The binder covers a largely helical surface of an ArpU family transcriptional regulator, spanning the N-terminal helix, the loop and helix after it, and a stretch near the C-terminus.

Target sequence: MSAQVQEQLSFLQPVNETEVRKAVVKELKEYKTLRVALQNRQELREKGIGQLFPRLQPTETINELKANQIDRALQYSLDEIERRIVEEKYLSTSRVKDINVYLDLGLTKDQYYTKKKDAIRQIATALGMI

Starting minibinder: QRLAGRRGEARYSRRELRRVYRRVKRAVRVAQAAQRGRRSERELERAAARALRRLRGLSAVDRERVSAFFDEEDDEDVSGYLFQQMLREAAQ

Co-folded model of the target and the binder:
């Protein structure tokens, strides 16, 4: 019975998809802000300016490393459609629903959710999470 | 409240389709929890069977309306991939 049930339900058992997706999405949301912070610091460095606003806590080197690694994952680990999905869904200035993304890209629901899952897995692999 | 039509074009009410949507979403959540060992195979079997029975009782048009609830809610805790797999399985 258990083996028969598992075979009938095999379509519901992708390995670790949910935990991987939640972890990657969390990092992508943090990346949005970290990337802006790095761009601002680079601008100040280029202009020879120390700081414009009070520093309320120490700058963390780990955040710079995370942003740079995510940058590389987005640039080198995804095909064009995968990258556009991640950018439109998770890196837009406002919350964007899945339906708006797949309609904008001209994808079917099946194509979209498969490509999104693949993109998230590629990012997770690039970041060493899996 | 059941609405039936010929050739599987019955139109269920929005309220009834939302109930089907919630049952499918629960099945996906149980599958996600089972992947982490927090739900038994029996719990997954029951949840999936209930969801598939409801989906198979719908026309293709009404199954698409169920899918639309997921797209509008955009619940990140629920796997869109698994949700779409449920719809695909029901359409066979």
């Amino acid at each position: 019975m258990s083996a028969q049930v598992q075979e009938q339900l095999s379509f519901l058992q992708p390995v670790n998809e949910t935990e991987v997706r939640k972890a990657v999405v969390k990092e992508l949301k943090e990346y949005k802000t970290l990337r802006v912070a790095l761009q601002n610091r680079q601008e100040l460095r280029e202009k020879g300016i120390g700081q414009l606003f009070p520093r309320l806590q120490p700058t963390e080197t780990i955040n710079e490393l995370k942003a740079n690694q995510i940058d590389r994952a987005l640039q080198y680990s995804l095909d064009e459609i995968e990258r556009r999905i991640v950018e439109e869904k998770y890196l837009s200035t406002s919350r964007v629903k899945d339906i708006n993304v797949y309609l904008d890209l001209g994808l079917t629901k099946d194509q979209y959710y498969t490509k999104k899952k693949d993109a998230i897995r590629q990012i997770a692999t690039a970041l060493g999470m899996i | 409240q059941r609405l039936a039509g010929r050739r599987g074009e019955a139109r269920y009410s929005r309220r009834e389709l939302r109930r089907v949507y919630r049952r499918v979403k629960r099945a996906v959540r149980v599958a996600q929890a089972a992947q982490r060992g927090r739900r038994s195979e029996r719990e997954l079997e029951r949840a999936a069977a209930r969801a598939l029975r409801r989906l198979r009782g719908l026309s293709a048009v009404d199954r698409e309306r169920v899918s639309a609830f997921f797209d509008e809610e955009d619940d990140e805790d629920v796997s869109g991939y698994l949700f779409q797999q449920m719809l695909r399985e029901a359409a066979q």

All structures and binding effects here are computed, and would need experiments to confirm them. Each variant carries mutations in the binder and is compared with the reference, the best design so far.

## Variant 1

Q: Would you expect p.Ser79Arg to help this binder engage the target?

A: No, it should hinder engagement severely. Ser79, in a binder loop, hydrogen-bonds to target Glu17; with arginine, the complex cannot be modelled reliably. A long, positive side chain may be unwelcome near target Arg21. The starting design remains the reference.

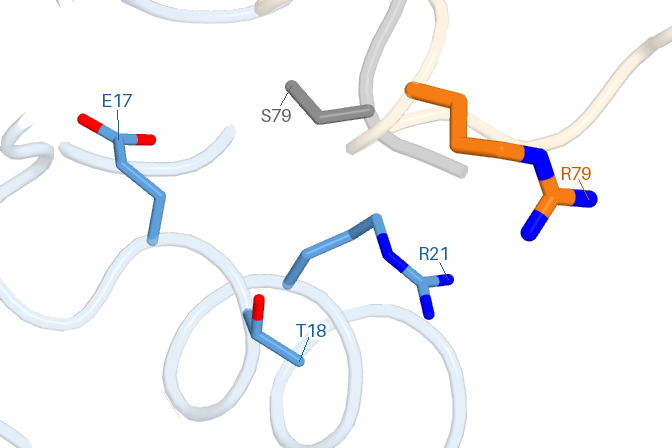
Position 79 in p.Ser79Arg near target Glu17, Thr18 and Arg21, with the old side chain gray, the new one orange and target residues blue. Dashes in these pictures mark polar contacts in a single prediction; only those that persist from model to model count as bonds in the text.

## Variant 2

Q: Does p.Arg36Tyr/p.Glu89Lys sacrifice predicted binding strength?

A: No, predicted strength is preserved. In helix 1, Arg36 only grazes target Glu19, whereas tyrosine packs against it and hydrogen-bonds to the backbone there and at Thr18. In helix 4, Lys89 gives up the glutamate's contact with target Phe11. Gains and losses may cancel, and the reference stays.

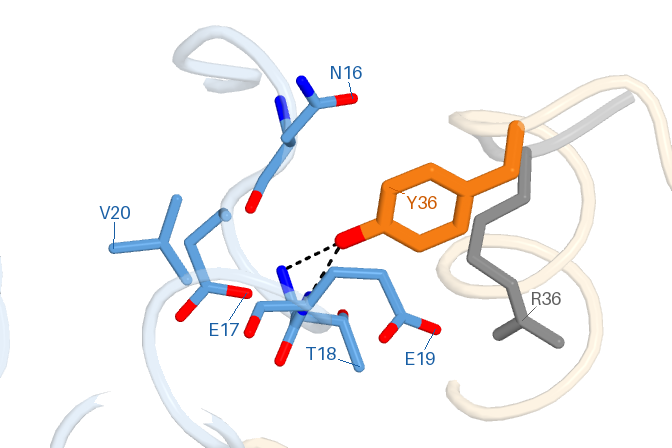
The p.Arg36Tyr site, with target Thr18 and Glu19.

## Variant 3

Q: How does p.Gln35Arg/p.Asp77Met compare with the reference?

A: It probably underperforms the reference and is dropped. Gln35 in helix 1 hydrogen-bonds to the backbone of target Pro14, which arginine merely brushes. In the binder loop, Met77 still rests on target Lys22 but cannot keep aspartate's salt bridge. Either loss could outweigh its new backbone hydrogen bond to target Arg21.

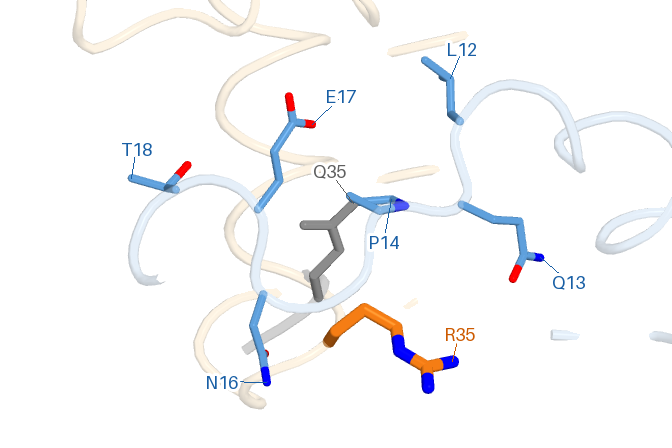
The p.Gln35Arg site, with target Gln13, Pro14 and Asn16.

## Variant 4

Q: True or false: p.Ser79Asp/p.Glu89Ala changes predicted binding very little.

A: True, so the reference stands. Asp79 trades serine's hydrogen bond to target Glu17 for a salt bridge with target Arg21, while Ala89 still touches target Phe11. This neighbourhood seems to accept a short acid at position 79 more readily than arginine.

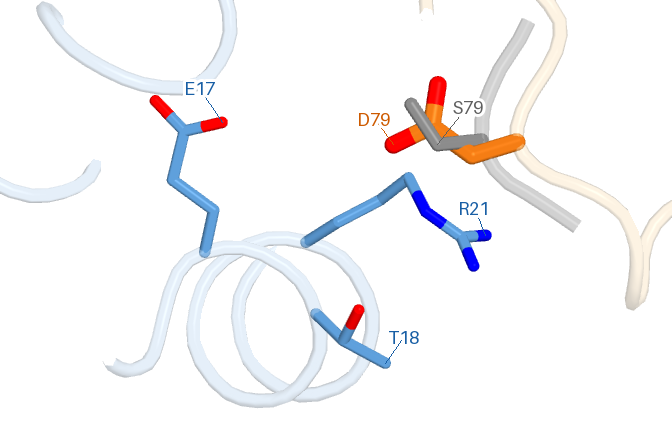
The p.Ser79Asp site, with target Glu17 and Arg21.

## Variant 5

Q: My colleague expects p.Glu64Arg/p.Glu76Tyr to bind more poorly than the reference. Do you agree?

A: Yes, predicted binding is far poorer, and the pair is discarded. Glu64 in helix 3 and Glu76 in the loop form salt bridges with target Lys109 and Lys29, respectively. The variant yields no dependable arrangement on the target, plausibly because both acids facing those lysines are gone.

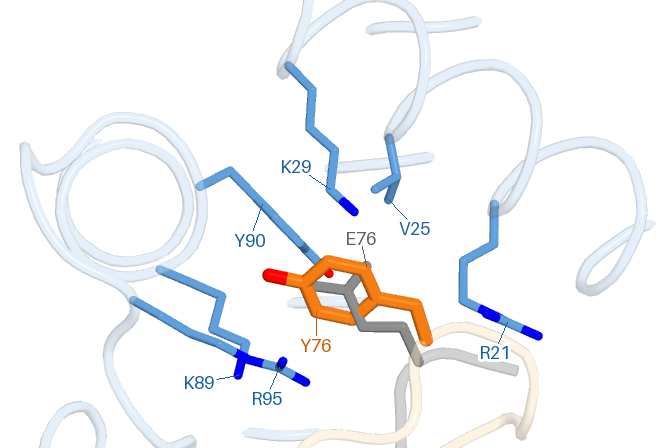
The p.Glu76Tyr site, with target Arg21, Lys29 and Lys89.

## Variant 6

Q: Would you expect p.Arg36Ala/p.Glu45Leu to help the binder engage the target?

A: Yes, it should help, and this becomes the reference. Position 36 makes little contact before or after. In helix 2, Glu45 lies against target Val5 and Leu9; leucine lies against Gln8 and Leu9, and binder Glu41 now reaches target Ser2 and Val5. Leucine plausibly suits this greasy surface better than a charge, though either mutation could contribute.

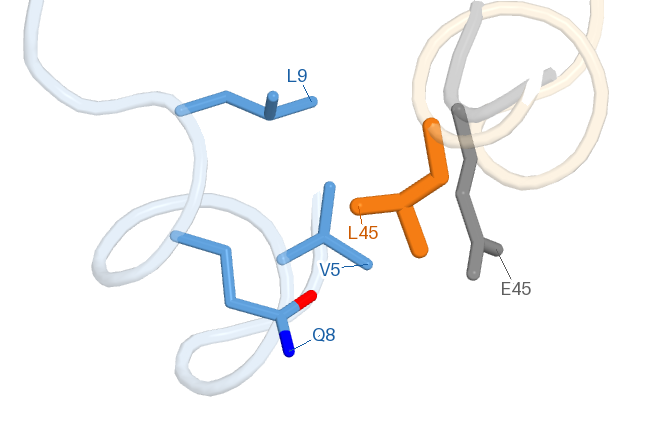
The p.Glu45Leu site, with target Val5, Gln8 and Leu9.

## Variant 7

Q: Does p.Ala36Gly/p.Glu76Asp cost any predicted binding strength?

A: No, modelled strength holds, and the reference is unchanged. Gly36 loses only a glancing touch on target Asn16. Asp76 keeps hydrogen bonds to target Arg21 and Tyr90 and switches its salt bridge from target Lys89 to Lys116. Retaining the charge may be enough, even with target Asp98 close by.

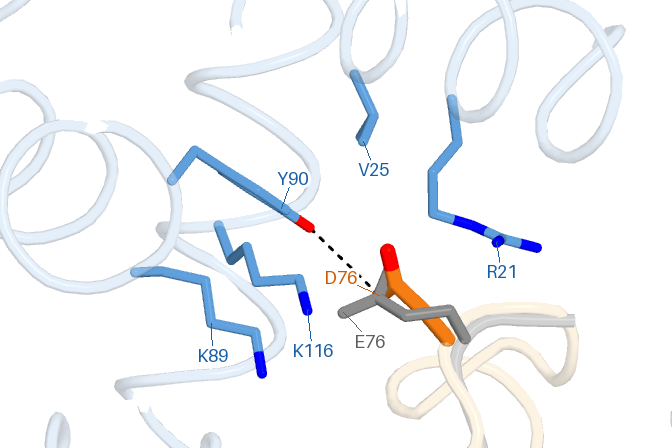
The p.Glu76Asp site, with target Lys89, Tyr90 and Lys116.

## Variant 8

Q: Evaluate p.Leu82Val/p.Arg88Leu against the reference.

A: It probably matches the reference, which stays. In helix 4, the smaller Val82 keeps contact with target Leu12 but loses Pro14. Leu88 packs against target Asp110 in place of arginine's salt bridge, suggesting that this bridge is dispensable.

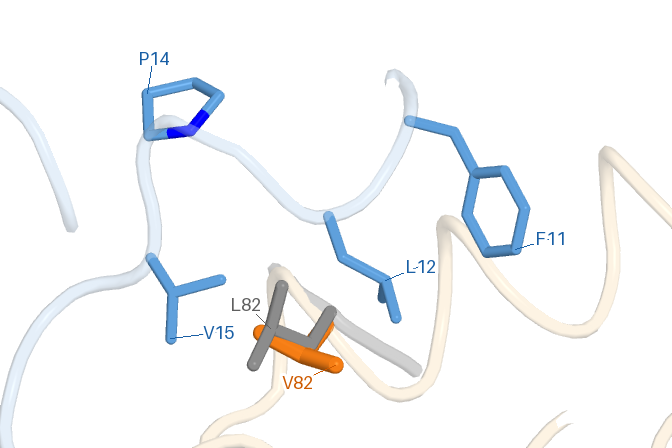
The p.Leu82Val site, with target Leu12 and Pro14.

## Variant 9

Q: True or false: p.Glu73Gln/p.Glu89Lys has little effect on predicted binding.

A: False; predicted binding deteriorates, so neither is kept. Gln73, in helix 3, loses a faint contact with target Arg95, and Lys89 still meets target Phe11. These small local changes explain little, though binder Tyr81 also slips off target Tyr113 and Thr114, which may matter.

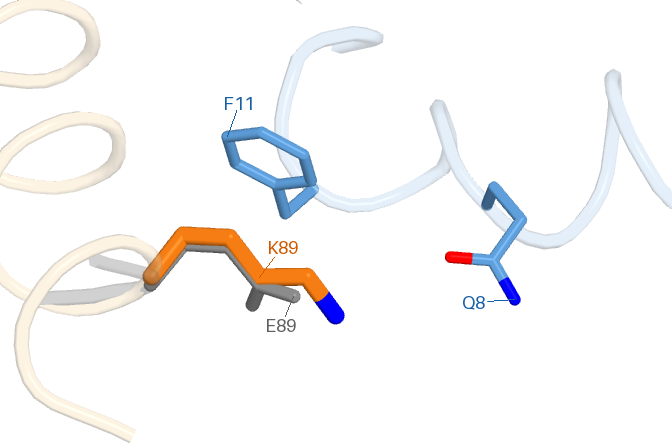
The p.Glu89Lys site, with target Gln8 and Phe11.

## Variant 10

Q: A colleague predicts that p.Ala31Phe/p.Leu52Val binds more poorly than the reference. What is your opinion?

A: The prediction agrees with your colleague, and the reference stays. Phe31 in helix 1 packs on target Leu12, which alanine only skims, and Val52 in helix 2 retains leucine's contact with target Phe11. However, binder Glu41 loses its hold on target Met1, Ser2 and Val5. The altered sizes may shift how these helices sit.

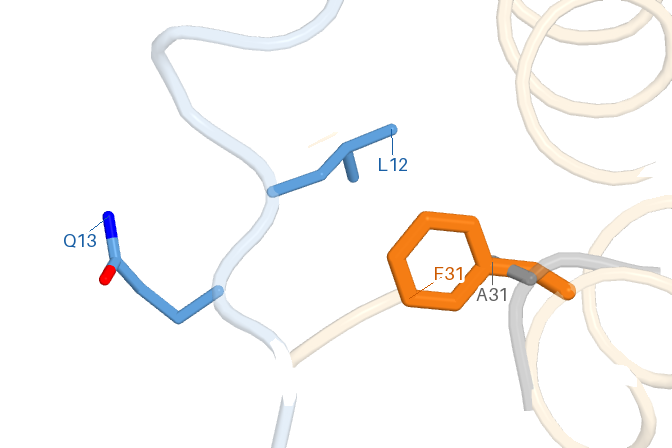
The p.Ala31Phe site, with target Leu12 and Gln13.

## Variant 11

Q: Should p.Ala68Glu/p.Gly80Lys help the binder engage the target?

A: No, it should greatly hinder engagement and is set aside. Position 68 has no lasting target contact either way. In helix 4, Lys80 gains a salt bridge with target Asp98 and presses on Tyr113, which glycine hardly reaches. Yet binder Gln32 and Glu41 lose contacts elsewhere, so lysine's bulk may displace the binder.

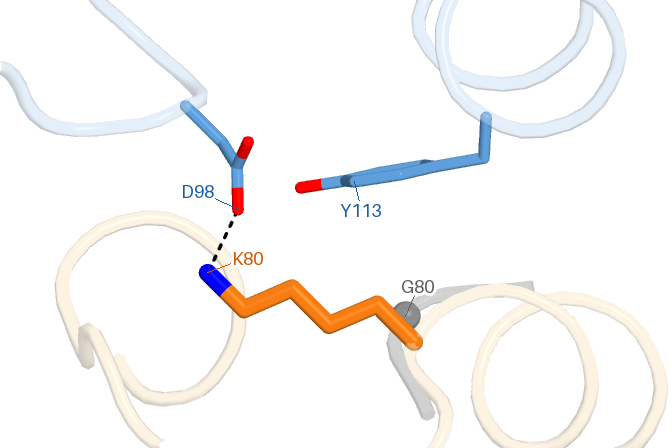
The p.Gly80Lys site, with target Asp98 and Tyr113.

## Variant 12

Q: Does p.Phe70Met sacrifice predicted binding strength?

A: No, predicted strength improves, making this the reference. Both side chains pack from helix 3 against target Tyr113, and binder Leu45 loses touch with target Gln8. The contacts do not explain the gain; flexible methionine may simply fit the ring better.

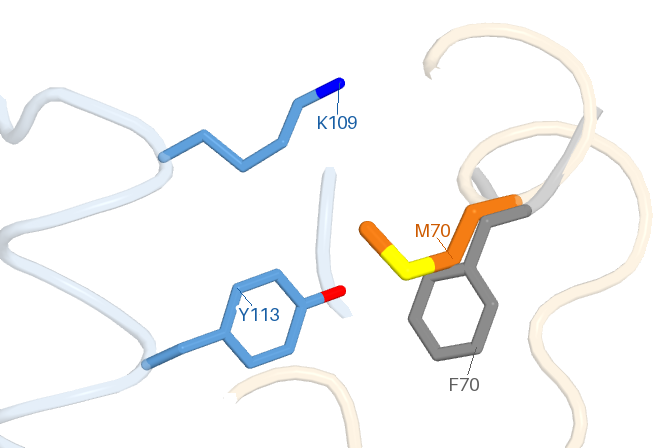
The p.Phe70Met site, with target Lys109 and Tyr113.

## Variant 13

Q: How does p.Gln84Met/p.Met86Phe fare against the reference?

A: It probably outperforms the reference, and both mutations carry forward. In helix 4, Met84 replaces glutamine's hydrogen bond to target Asp110 with packing, while still meeting target Lys109 and Tyr113. Phe86 covers target Phe11 and Leu12, as methionine does. Better nonpolar fit at either site could be responsible.

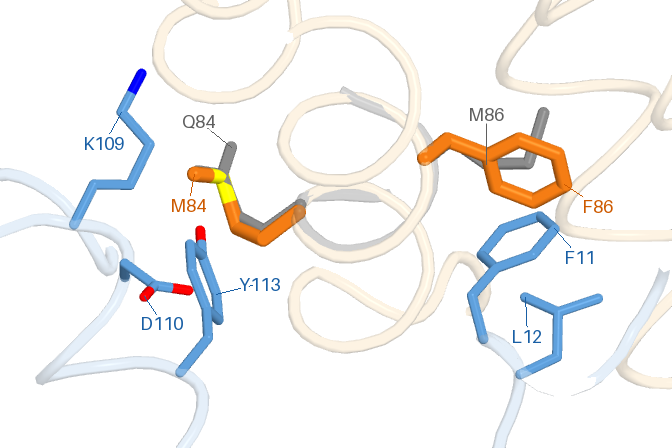
The p.Gln84Met/p.Met86Phe sites, with target Phe11, Leu12, Lys109, Asp110 and Tyr113.

## Variant 14

Q: True or false: p.Glu41Arg/p.Leu52Tyr leaves predicted binding about the same.

A: False; predicted binding improves, and this is the new reference. Position 41 touches the target only lightly with either residue. Tyr52 exchanges leucine's contact with target Phe11 for packing on Gln8 and a hydrogen bond to its backbone. Binder Ala31 and Gln35 also settle onto target Leu12. Tyrosine's ring and hydroxyl offer a plausible explanation, but it is not tested alone.

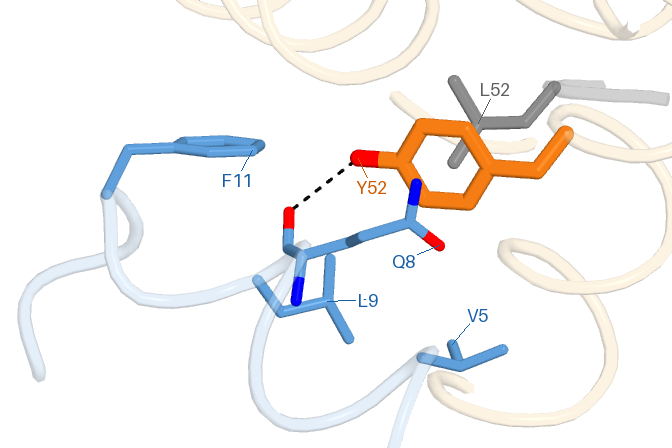
The p.Leu52Tyr site, with target Gln8 and Phe11.

## Variant 15

Q: Is my colleague justified in expecting p.Met84Lys to bind more poorly than the reference?

A: Yes, computed binding is much weaker, so methionine stays. Lys84 still packs on target Lys109 and adds a salt bridge with target Asp110. However, binder Glu64 loses its bridge to that lysine, and binder Ser67 its packing there. Unlike glutamine or methionine, the new positive charge may repel target Lys109.

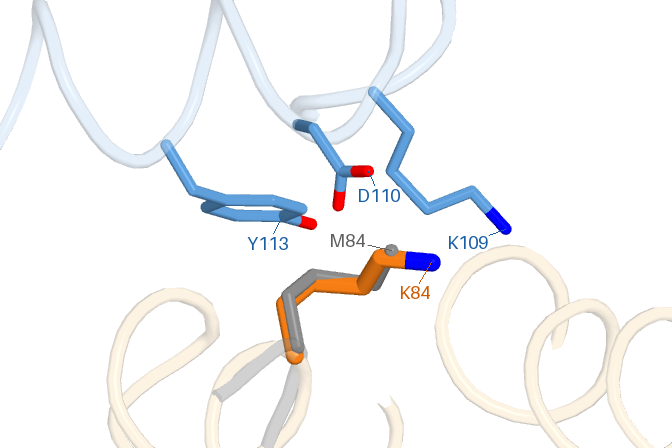
The p.Met84Lys site, with target Lys109, Asp110 and Tyr113.

## Variant 16

Q: Would you expect p.Gln32Tyr/p.Gln85Asp to improve engagement?

A: No, engagement should suffer badly, and neither is adopted. In helix 1, Tyr32 leans on target Thr18 without glutamine's hydrogen bond. In helix 4, Asp85 keeps the contact with target Phe11 but puts a charge against its nonpolar ring. Either change could be costly.

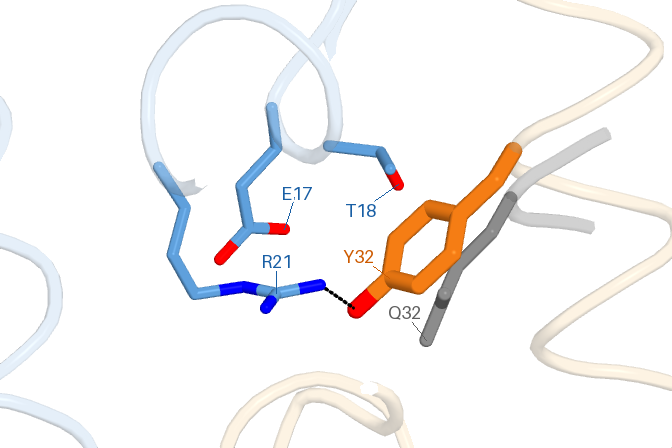
The p.Gln32Tyr site, with target Glu17, Thr18 and Arg21.

## Variant 17

Q: Does p.Leu82Lys give up predicted binding strength?

A: Yes, a great deal in the model, so leucine stays. Leu82 packs against target Phe11 and Leu12; lysine abandons both for a salt bridge with target Glu17. Binder Ala31 and Gln35 also come off target Leu12. Since valine is tolerated in variant 8, nonpolar character seems to matter more here than exact size.

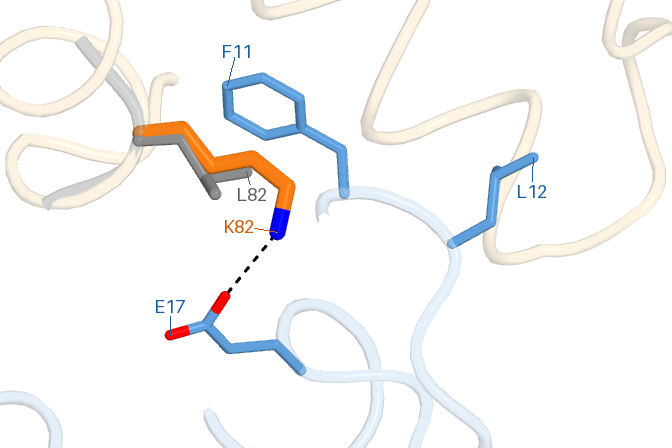
The p.Leu82Lys site, with target Phe11, Leu12 and Glu17.

## Variant 18

Q: Assess p.Asp71Val/p.Gln85Leu relative to the reference.

A: It probably falls far below the reference and is dropped. In helix 3, Val71 keeps packing on target Ile99 and Tyr102 but forfeits aspartate's hydrogen bond to Tyr102 and salt bridge with target Lys109. Leu85 meets target Phe11 as glutamine does. The lost polar bonds are a likely cause, although both variants that replace Gln85 fare badly.

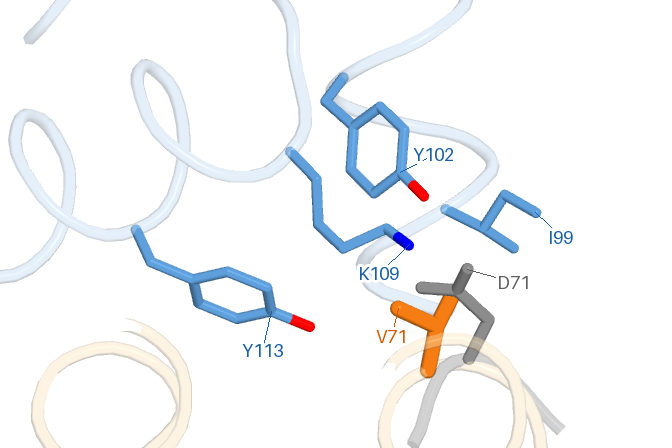
The p.Asp71Val site, with target Ile99, Tyr102 and Lys109.

## Variant 19

Q: True or false: p.Asp71Glu/p.Glu89Val makes little difference to predicted binding.

A: False; predicted binding declines, and the reference holds. Glu71 keeps the charge but hydrogen-bonds to target Tyr113 instead of Tyr102, losing the bridge to target Lys109. Val89 retains contact with target Gln8 and Phe11. Aspartate's shorter reach may be what suits this site.

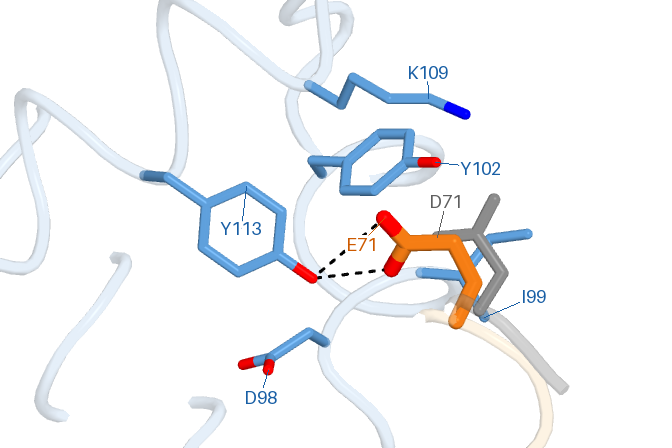
The p.Asp71Glu site, with target Tyr102, Lys109 and Tyr113.

## What this target wants

The best design is variant 14, carrying p.Arg36Ala/p.Glu41Arg/p.Glu45Leu/p.Leu52Tyr/p.Phe70Met/p.Gln84Met/p.Met86Phe. It is predicted to bind far better than the start, with a confidently modelled interface.

Final sequence: QRLAGRRGEARYSRRELRRVYRRVKRAVRVAQAAQAGRRSRRELLRAAARAYRRLRGLSAVDRERVSAFMDEEDDEDVSGYLFMQFLREAAQ

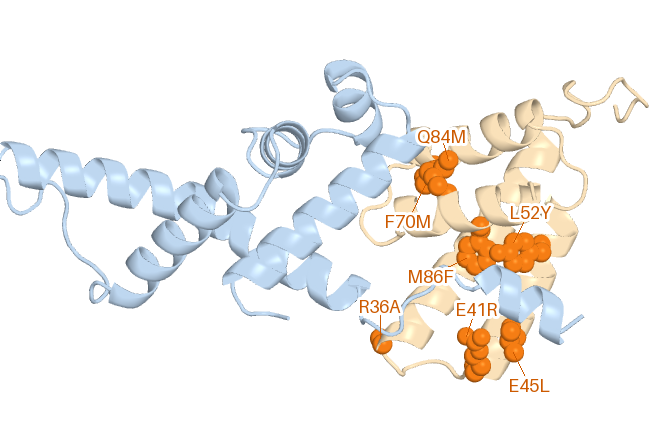
The final complex, with the target pale blue, the binder pale orange and side chains that differ from the start as orange spheres.

Along the target's N-terminal stretch, from Val5 to Leu12, the predictions favor nonpolar packing from binder Leu45, Leu82 and Phe86, with Tyr52 also bonding to the backbone. Binder Gln32 and Gln35 supply hydrogen bonds just beyond, and Gln85 rests on target Phe11.

On the other patch, they favor binder Met70 and Tyr81 against target Tyr113, and uncharged Met84 beside target Lys109. Binder Glu64 and Asp71 pair with that lysine, while the loop acids Asp74 and Glu76 meet target Lys89, Asp74 also reaching target Arg95. Several of these preferences rest on paired mutations, and Asp74 and Tyr81 are never varied.

The predictions argue against positive side chains at binder positions 79, 82 and 84, and, less directly, against bulk at 80 or removing the acids that face target lysines. A new salt bridge is poor compensation when it comes at the expense of existing packing or charge pairs.